The target is a cupin-domain protein from Roseobacteraceae, annotated as an (S)-ureidoglycine aminohydrolase. Its site spans several strands, their adjoining loops and a short helix, mixing nonpolar side chains with charges of both signs.

Target sequence: MTAAAGQGAFCPQTDIPNPETPMSLLVPLDPSPDFAPKEATAAPERLLEGAPSFKTWELDTALAEAAKWGKIRTGIWEATAGKTISIKGETFEFCHILSGRCEISEDGGETHVFGAGDSFVMKPGFTGSRNTLETVKKIFVIAS

Starting minibinder, 63 residues: QSELERIKRRLKRILKFLKKLAPRYYKRIANAYNLKQLTDEEYVELYKKLSDNDSGDDNIKLQ

Predicted complex (target, then binder):
């Protein structure tokens, strides 16, 4: 999936962008993207229950690759019902739930339920599981 | 505290979690690695392998 060069905010603009033209550094997030997502299912070794499917819309892959402090990824993610292992390793993840319901369970800790309007963070080192109860749509910011 | 020490500590916790919650996956790892005598390189390799490394939370096969 590739965002077209015309995704940037040009004003005034009809020209095709070229490498020497400055691109916008303000990138709005559309929670209902009009481009095709990457689609996937859970890897067998991470699947605990159900047969969840996933859709990922990457907001800006240029930032993810060029960030001086590491990769920063932002976007929209959807998952249907199912339970999977979640092991963050060196990854930080911020999530804001737009719709649906899920449980996040930390190994040796508590289970929290999140629904529309809720936000949470999974810090590096988080080990546990995610159980999607009703199809979840979320905004994510991932640093790695 | 060194980065390697952090990785070893986290990996031990991950393996204990997997042995409990996903024993078939744990067994596959134990067949591929000598978990009692991991080298420093194997600690790093296995830690990266078991950690989420794709969009969202999961290892994702592209459709």
């Amino acid at each position: 999936m590739t965002a077209a060069a015309g995704q940037g905010a040009f004003c005034p603009q009809t020209d095709i962008p070229n490498p020497e033209t400055p691109m916008s550094l303000l990138v709005p997030l559309d929670p209902s993207p009009d481009f095709a997502p990457k689609e996937a299912t859970a890897a067998p070794e991470r699947l605990l229950e159900g047969a969840p499917s996933f859709k990922t819309w990457e907001l800006d892959t240029a930032l993810a690759e060029a960030a001086k402090w590491g990769k920063i990824r932002t976007g929209i993610w959807e998952a249907t019902a199912g339970k999977t292992i979640s092991i963050k390793g060196e990854t930080f993840e911020f999530c804001h739930i737009l719709s649906g319901r899920c449980e996040i369970s930390e190994d040796g800790g508590e289970t929290h339920v999140f629904g529309a309007g809720d936000s949470f963070v999974m810090k590096p080192g988080f080990t546990g599981s995610r159980n999607t109860l009703e199809t979840v749509k979320k905004i994510f910011v991932i640093a790695s | 505290q060194s980065e390697l020490e952090r990785i070893k500590r986290r990996l031990k916790r991950i393996l204990k979690f997997l042995k409990k919650l996903a024993p078939r996956y744990y067994k596959r790892i134990a067949n591929a690695y000598n978990l009692k005598q991991l080298t420093d390189e194997e600690y790093v390799e296995l830690y990266k392998k078991l950690s989420d490394n794709d969009s969202g939370d999961d290892n994702i096969k592209l459709q």

Every structure and outcome described here comes from prediction, not experiment. At the outset, the binder's three helices meet the target around Glu45, Ile87, Glu90 and Asp107, while its acidic tail reaches target Arg46, Lys88 and Arg130. Each variant is made from the parent sequence, the best design so far, and all replacements are in the binder.

The first variant has arginine in place of Tyr47, which packs and hydrogen-bonds with target Gly89 and Glu90, and glutamate in place of Lys49, which grazes target Arg46. It is predicted to be a far weaker binder than the parent sequence. No reliable binding mode emerges; losing the ring may be responsible, but the two replacements cannot be separated.

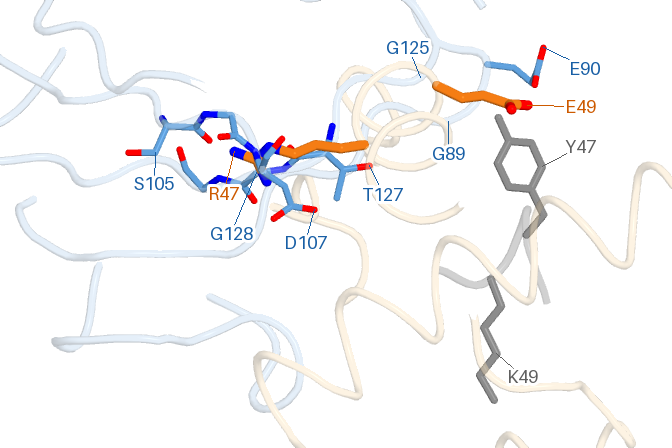
Arginine in place of Tyr47 and glutamate in place of Lys49, overlaid on the parent pose near target Gly89 and Glu90, with old side chains gray, new ones orange and target residues blue. These views use one predicted model apiece and draw its polar contacts as dashes; the text goes by what most predictions agree on, which may be fewer bonds.

Next come tyrosine in place of Arg13, which hydrogen-bonds to the backbone of target Gly125, and tyrosine in place of Leu50, whose backbone bonds to target Arg46. With these, the modelled complex seems much more loosely bound. Tyr13 reaches target Asp107 and Thr127, but binder Arg10 and Tyr47 lose contacts, perhaps outweighing the gain.

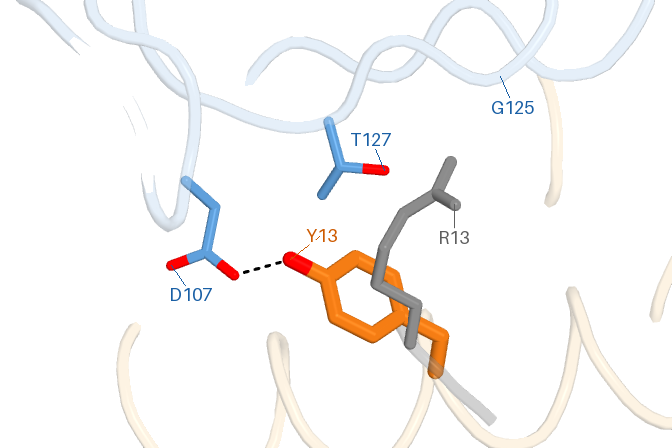
Tyrosine in place of Arg13, beside target Asp107, Gly125 and Thr127.

Aspartate in place of Ser55 and lysine in place of Asn59 alter tail residues that brush target Arg73 and Arg46, respectively. They yield a binder expected to grip about as firmly as the parent sequence, which is retained. Both new side chains remain peripheral, probably explaining the indifference.

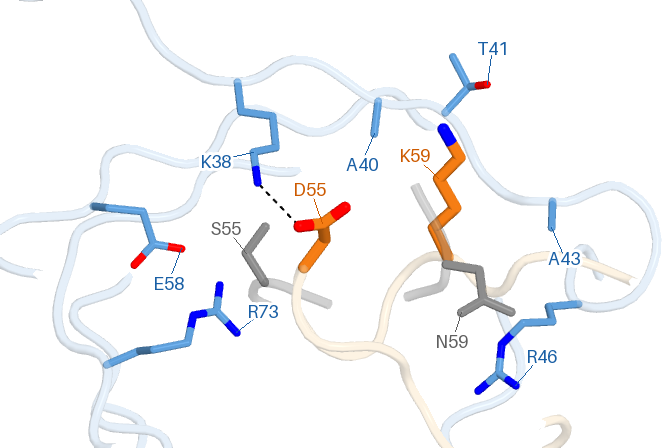
Aspartate in place of Ser55 and lysine in place of Asn59, near target Arg73, Ala40 and Thr41.

Glycine in place of Arg10 accompanies leucine in place of the peripheral Lys61. Arg10 forms a salt bridge with target Glu90 and hydrogen bonds to the target backbone at Gly89 and Pro124. This variant's predicted grip is looser than before. Glycine makes no lasting contact, suggesting that arginine's long, charged side chain usefully ties together two target loops.

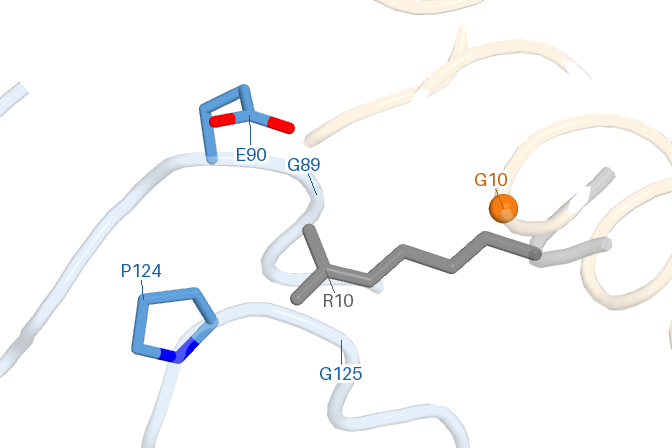
Glycine in place of Arg10, with target Gly89, Glu90, Pro124 and Gly125.

A broader variant has tyrosine in place of both Phe17 and Leu21, phenylalanine in place of Leu18, and aspartate in place of the unengaged Gln63. Phe17 lies against target Ile85, Asp107, Thr127 and Gly128, Leu18 skims target Ile85 and Ile87, and Leu21 meets target Leu48. It is computed to be about equally effective as a binder and is not adopted. Tyr17 adds a hydrogen bond and Phe18 packs more closely, but lost salt bridges from binder Lys20 and Arg28 may offset this.

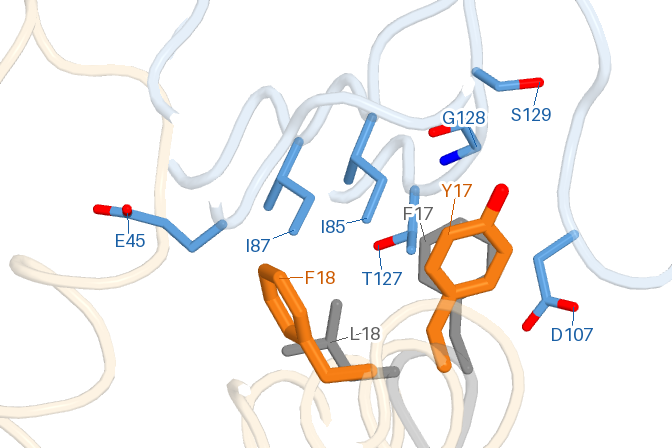
Tyrosine in place of Phe17 and phenylalanine in place of Leu18, near target Ile85, Ile87 and Gly128.

Arginine in place of Tyr47, the ring against target Gly89 and Glu90, now comes with alanine in place of Ser51, whose backbone bonds to target Arg46. With this pair, the predicted complex seems far more loosely bound. Again no dependable pose is found, which casts suspicion on the shared arginine.

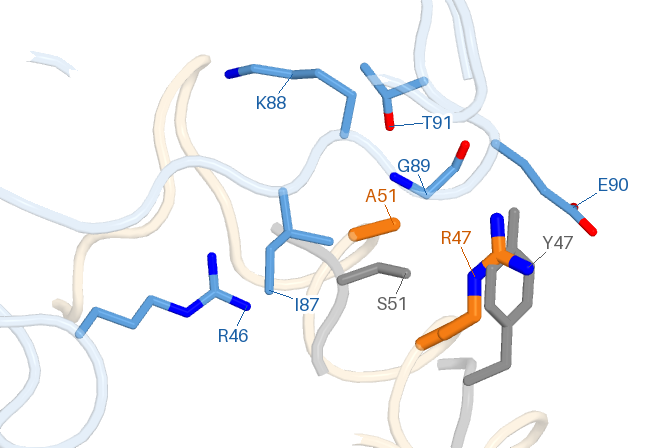
Arginine in place of Tyr47 and alanine in place of Ser51, overlaid on the parent pose near target Arg46, Gly89 and Glu90.

Aspartate in place of Arg10, the partner of target Glu90, is combined with glutamate in place of Asp52, which bridges target Arg46 and Lys88 and bonds to the backbone of target Ile87. The resulting binder is predicted to grip less firmly. Asp10 disengages and Glu52 only grazes Ile87. Charge repulsion at the first position and excess length at the second are plausible causes.

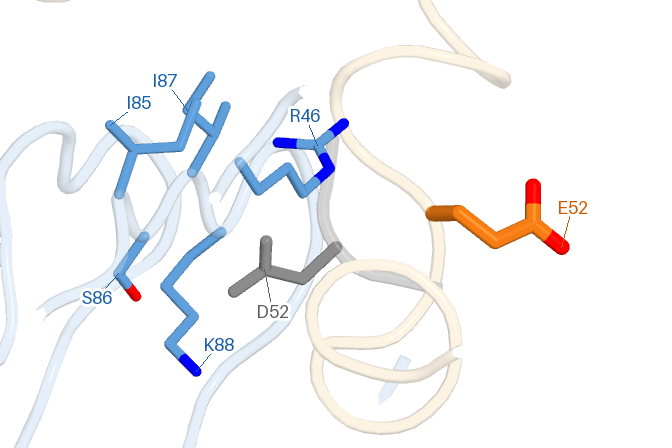
Glutamate in place of Asp52, among target Arg46, Ile87 and Lys88.

Leucine in place of Ile14 and valine in place of Phe17 change the helix face that covers target Ile87 and Ile85. The variant's computed grip is much looser than before. Leu14 still meets Ile87, but Val17 keeps only target Asp107 and Thr127, so valine is probably too small to stand in for the ring.

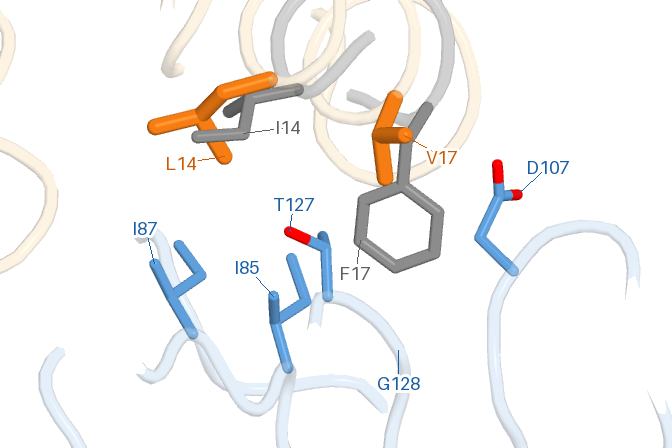
Valine in place of Phe17 and leucine in place of Ile14, with target Ile85, Ile87, Asp107 and Thr127.

Valine in place of Arg10 and asparagine in place of Tyr47 alter two residues that hydrogen-bond to target Gly89 and Glu90. This variant is predicted to be a weaker binder. Val10 rests against target Gly89 and Gly125, while Asn47 hardly reaches the loop; modest packing apparently cannot replace the polar network.

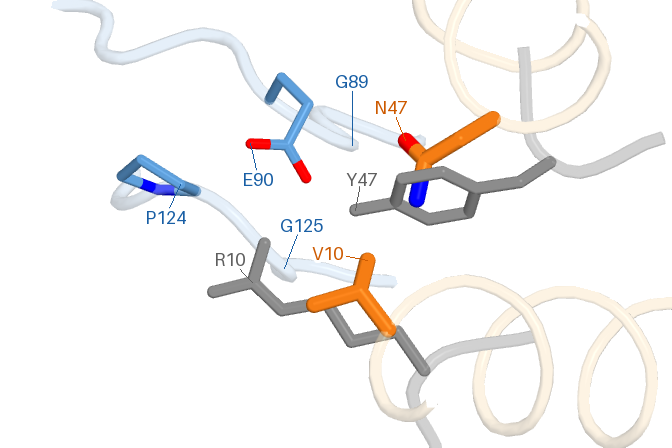
Valine in place of Arg10 and asparagine in place of Tyr47, near target Gly89, Glu90 and Gly125.

Another variant has serine in place of both Arg10 and Arg28, the partners of target Glu90 and Glu45. It also has leucine in place of Ile14 and valine in place of Ser51, which contact target Ile87 and Arg46. With these, the modelled complex seems more loosely bound. Leu14 and Val51 both lie against Ile87, but neither serine engages and binder Tyr47 loses its packing, likely a poor exchange.

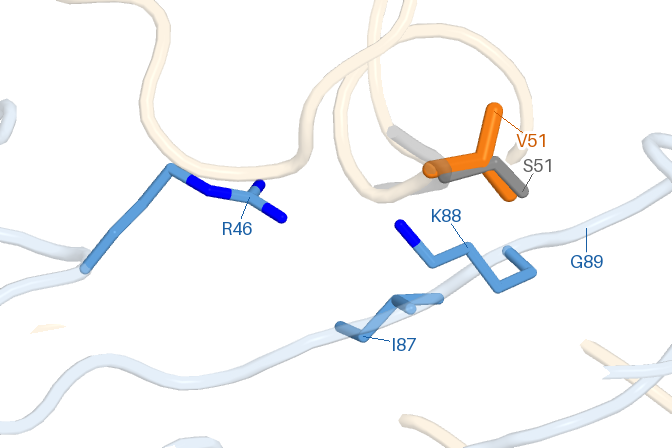
Valine in place of Ser51, beside target Arg46, Ile87 and Gly89.

Alanine in place of Leu18 shortens a side chain in light contact with target Ile85 and Ile87. This single replacement yields a binder expected to grip less firmly. Ala18 has no steady contact, and binder Leu50, Ser51 and Asp52 lose hydrogen bonds to the target. The bulk of leucine may help position the rest of the binder.

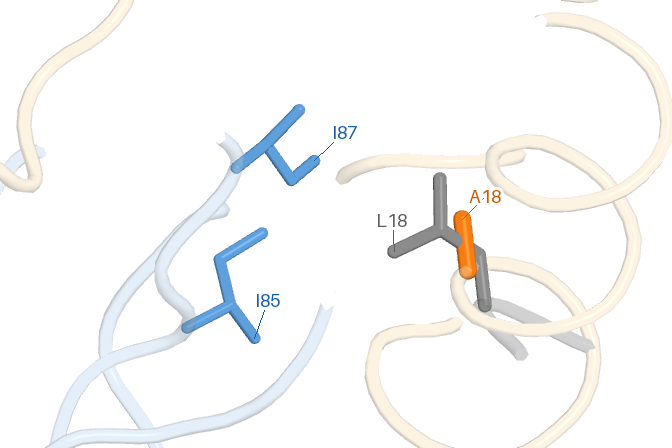
Alanine in place of Leu18, with target Ile85 and Ile87.

The next variant has tyrosine in place of both Arg10 and Leu18, lysine in place of Phe17, and methionine in place of Tyr25. Between them, the original residues touch target Glu90, Ile85 and Glu45, among others. Its predicted grip is far looser than before. No trustworthy pose remains to explain why, although disturbing both the polar and nonpolar contacts of the first helix could suffice.

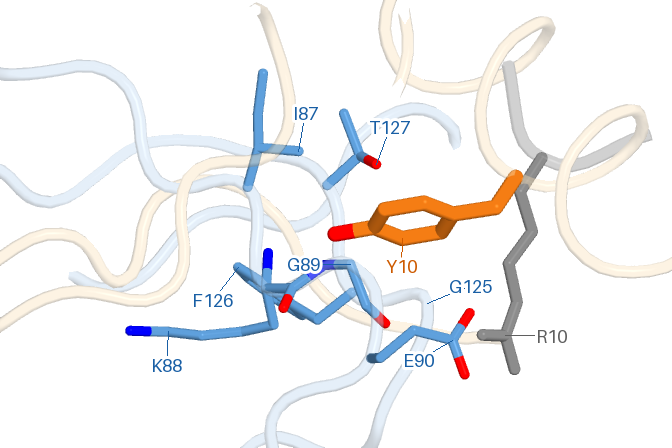
Tyrosine in place of Arg10, overlaid on the parent pose near target Gly89, Glu90 and Gly125.

In the tail, aspartate in place of Asn53 comes with glycine in place of Asp54, asparagine in place of Asp57 and glutamate in place of Asn59. Asp54 bonds through its backbone to target Arg73 and Asp57 pairs with target Arg130, while the two original asparagines touch little. This variant is predicted to be a stronger binder and becomes the parent sequence. Asn57 meets target Trp77 and hydrogen-bonds to target Lys138, while Glu59 lies against target Ala40 and Phe54 and bonds to target Thr56. The tail seems better seated on the strands, though no single replacement can claim the credit.

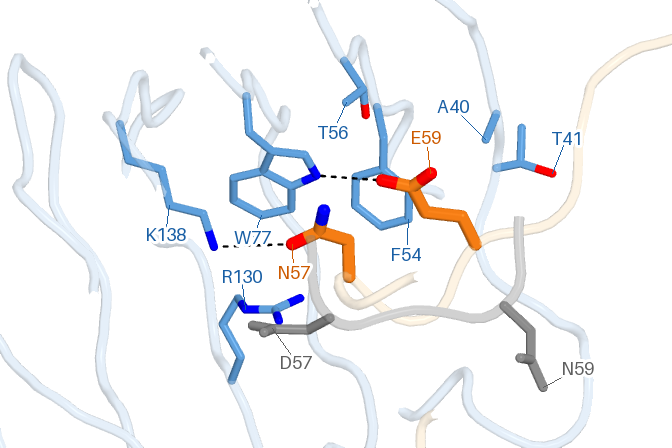
Asparagine in place of Asp57 and glutamate in place of Asn59, with target Phe54, Thr56, Trp77 and Lys138.

Lysine in place of Ala22 lengthens a loop residue that just reaches target Ile85. With it, the modelled complex seems more tightly bound, and the replacement is kept. Lys22 hydrogen-bonds to the backbone of target Pro44 and Leu47 and runs alongside target Glu45 and Leu48. Lysine probably fits because its hydrocarbon stem supplies packing while its amino group reaches exposed carbonyls.

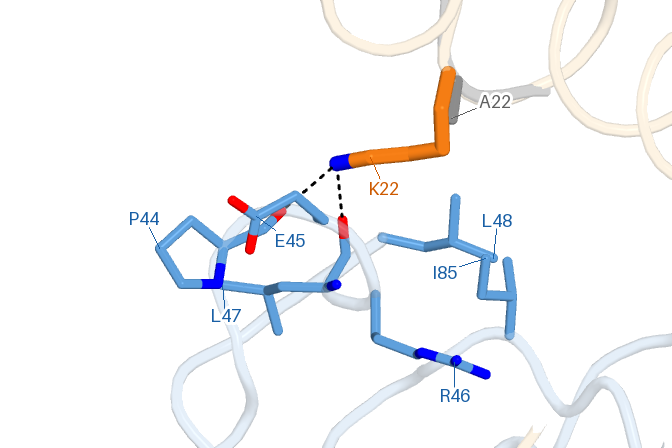
Lysine in place of Ala22, among target Pro44, Glu45, Leu47 and Leu48.

Tryptophan in place of Gly56 changes a tail residue that skims target Arg73 and Ile142. It yields a binder computed to grip less firmly. The ring finds no stable partner, the pose shifts, and binder Lys22, Gly54 and Glu59 each lose a contact. The tail may need glycine's flexibility here.

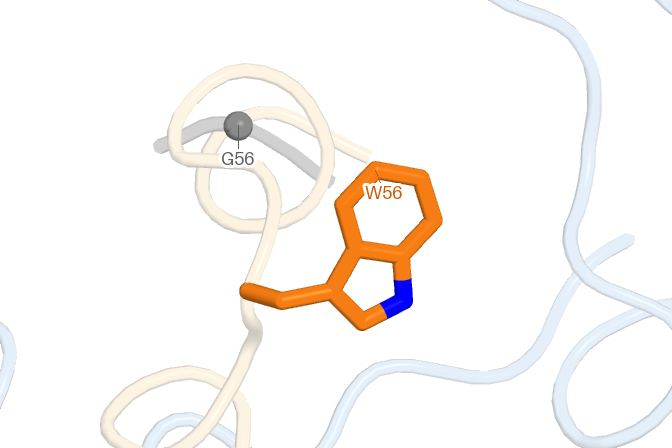
Tryptophan in place of Gly56, with the parent binder overlaid on the new pose and no target residue close enough to draw.

Leucine in place of Tyr25, which rests on target Glu45, is paired with aspartate in place of Ser55, which grazes target Arg73. The variant's predicted grip is tighter than before, and it becomes the parent sequence. In a shifted pose, Leu25 still meets Glu45, while Asp55 forms salt bridges with target Lys38 and Arg73 despite the nearby target Glu58. These bridges may explain the gain, but the same aspartate brought no net benefit in an earlier pairing, so leucine or the altered tail may matter too.

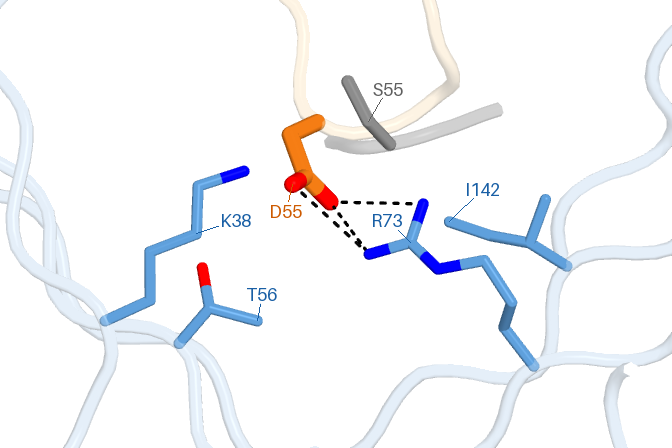
Aspartate in place of Ser55, near target Lys38 and Arg73, with the parent binder overlaid on the new pose.

Tyrosine in place of Lys22 exchanges the side chain bonded to target Pro44 and Leu47. This variant is expected to be a far weaker binder. Tyr22 touches target Leu48 and hydrogen-bonds to target Ser129, but both bonds to the target backbone disappear. A rigid ring apparently cannot follow the path that lysine takes.

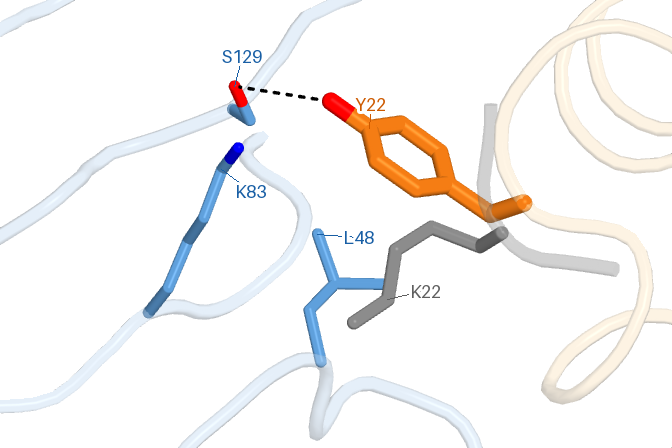
Tyrosine in place of Lys22, near target Leu48 and Ser129, with the parent binder overlaid on the new pose.

Threonine in place of Lys22 comes with arginine in place of Leu50, glutamine in place of Asp53 and lysine in place of Asp55. The first two original residues bond in and beside the target's short helix, and both aspartates engage target Arg73. With these replacements, the predicted complex seems far more loosely bound. No pose is credible, so the cause is uncertain, though added positive charge should suit this basic surface poorly.

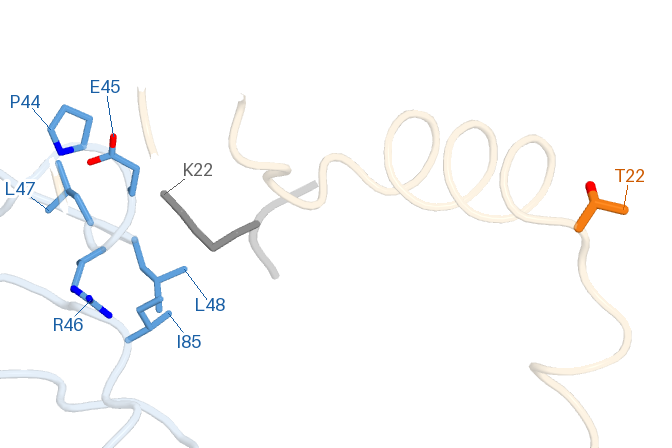
Threonine in place of Lys22, overlaid on the parent pose near target Pro44, Leu47 and Leu48.

Asparagine in place of Arg6 and methionine in place of Phe17 alter partners of target Glu90 and Ile85. They come with glutamate in place of the lightly engaged Gly56 and tyrosine in place of Glu59, now against target Ala43. This variant's computed grip is much looser than before. Asn6 makes no salt bridge, Met17 retains only target Thr127, and the new tail residues touch little, so several losses probably add up.

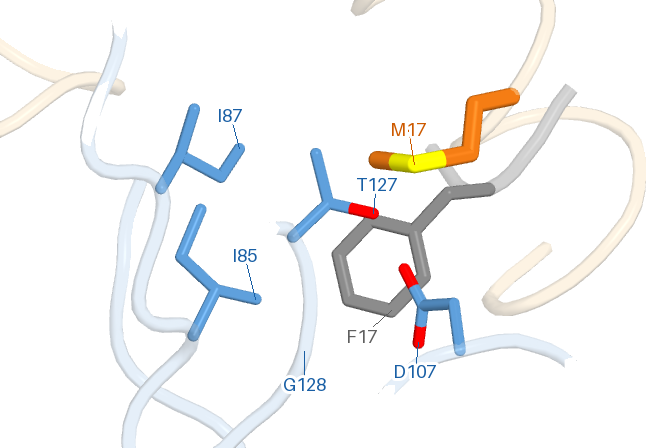
Methionine in place of Phe17, with target Ile85, Asp107, Thr127 and Gly128.

The best design is therefore the variant that introduces Leu25 and Asp55, inheriting Lys22, Asp53, Gly54, Asn57 and Glu59. It is predicted to bind far better than the starting design, with a confidently modelled interface.

Final sequence: QSELERIKRRLKRILKFLKKLKPRLYKRIANAYNLKQLTDEEYVELYKKLSDDGDGNDEIKLQ

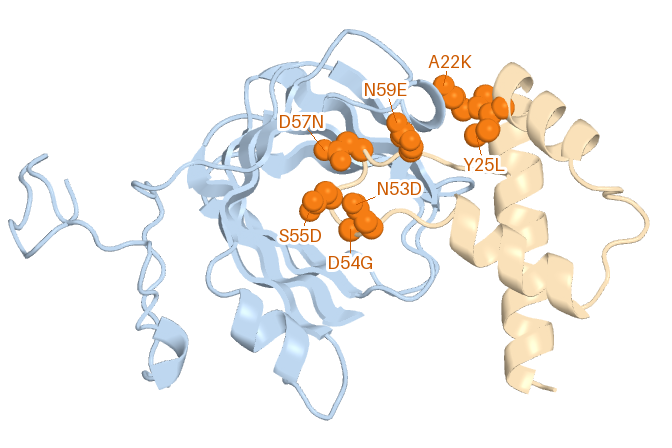
The whole final complex, with the target pale blue, the binder pale orange and side chains that differ from the start shown as orange spheres.

The predictions favor a binder that holds the target's Gly89 and Glu90 loop with Arg10 and Tyr47, supported by Arg6. Over target Ile85 and Ile87, they favor an aromatic ring at binder position 17 and substantial nonpolar side chains at 14 and 18. Lysine at 22, reaching the backbone around the target's short helix, is the one gain traced to a single replacement; most other preferences are inferred from combinations.

The favored tail is acidic and flexible, with Asp52 at target Lys88, Asp55 between target Lys38 and Arg73, and glycine at 56. The predictions argue against giving up Arg10, losing the ring at 17, trimming 18 to alanine, or placing arginine at 47, tyrosine at 22 or tryptophan at 56.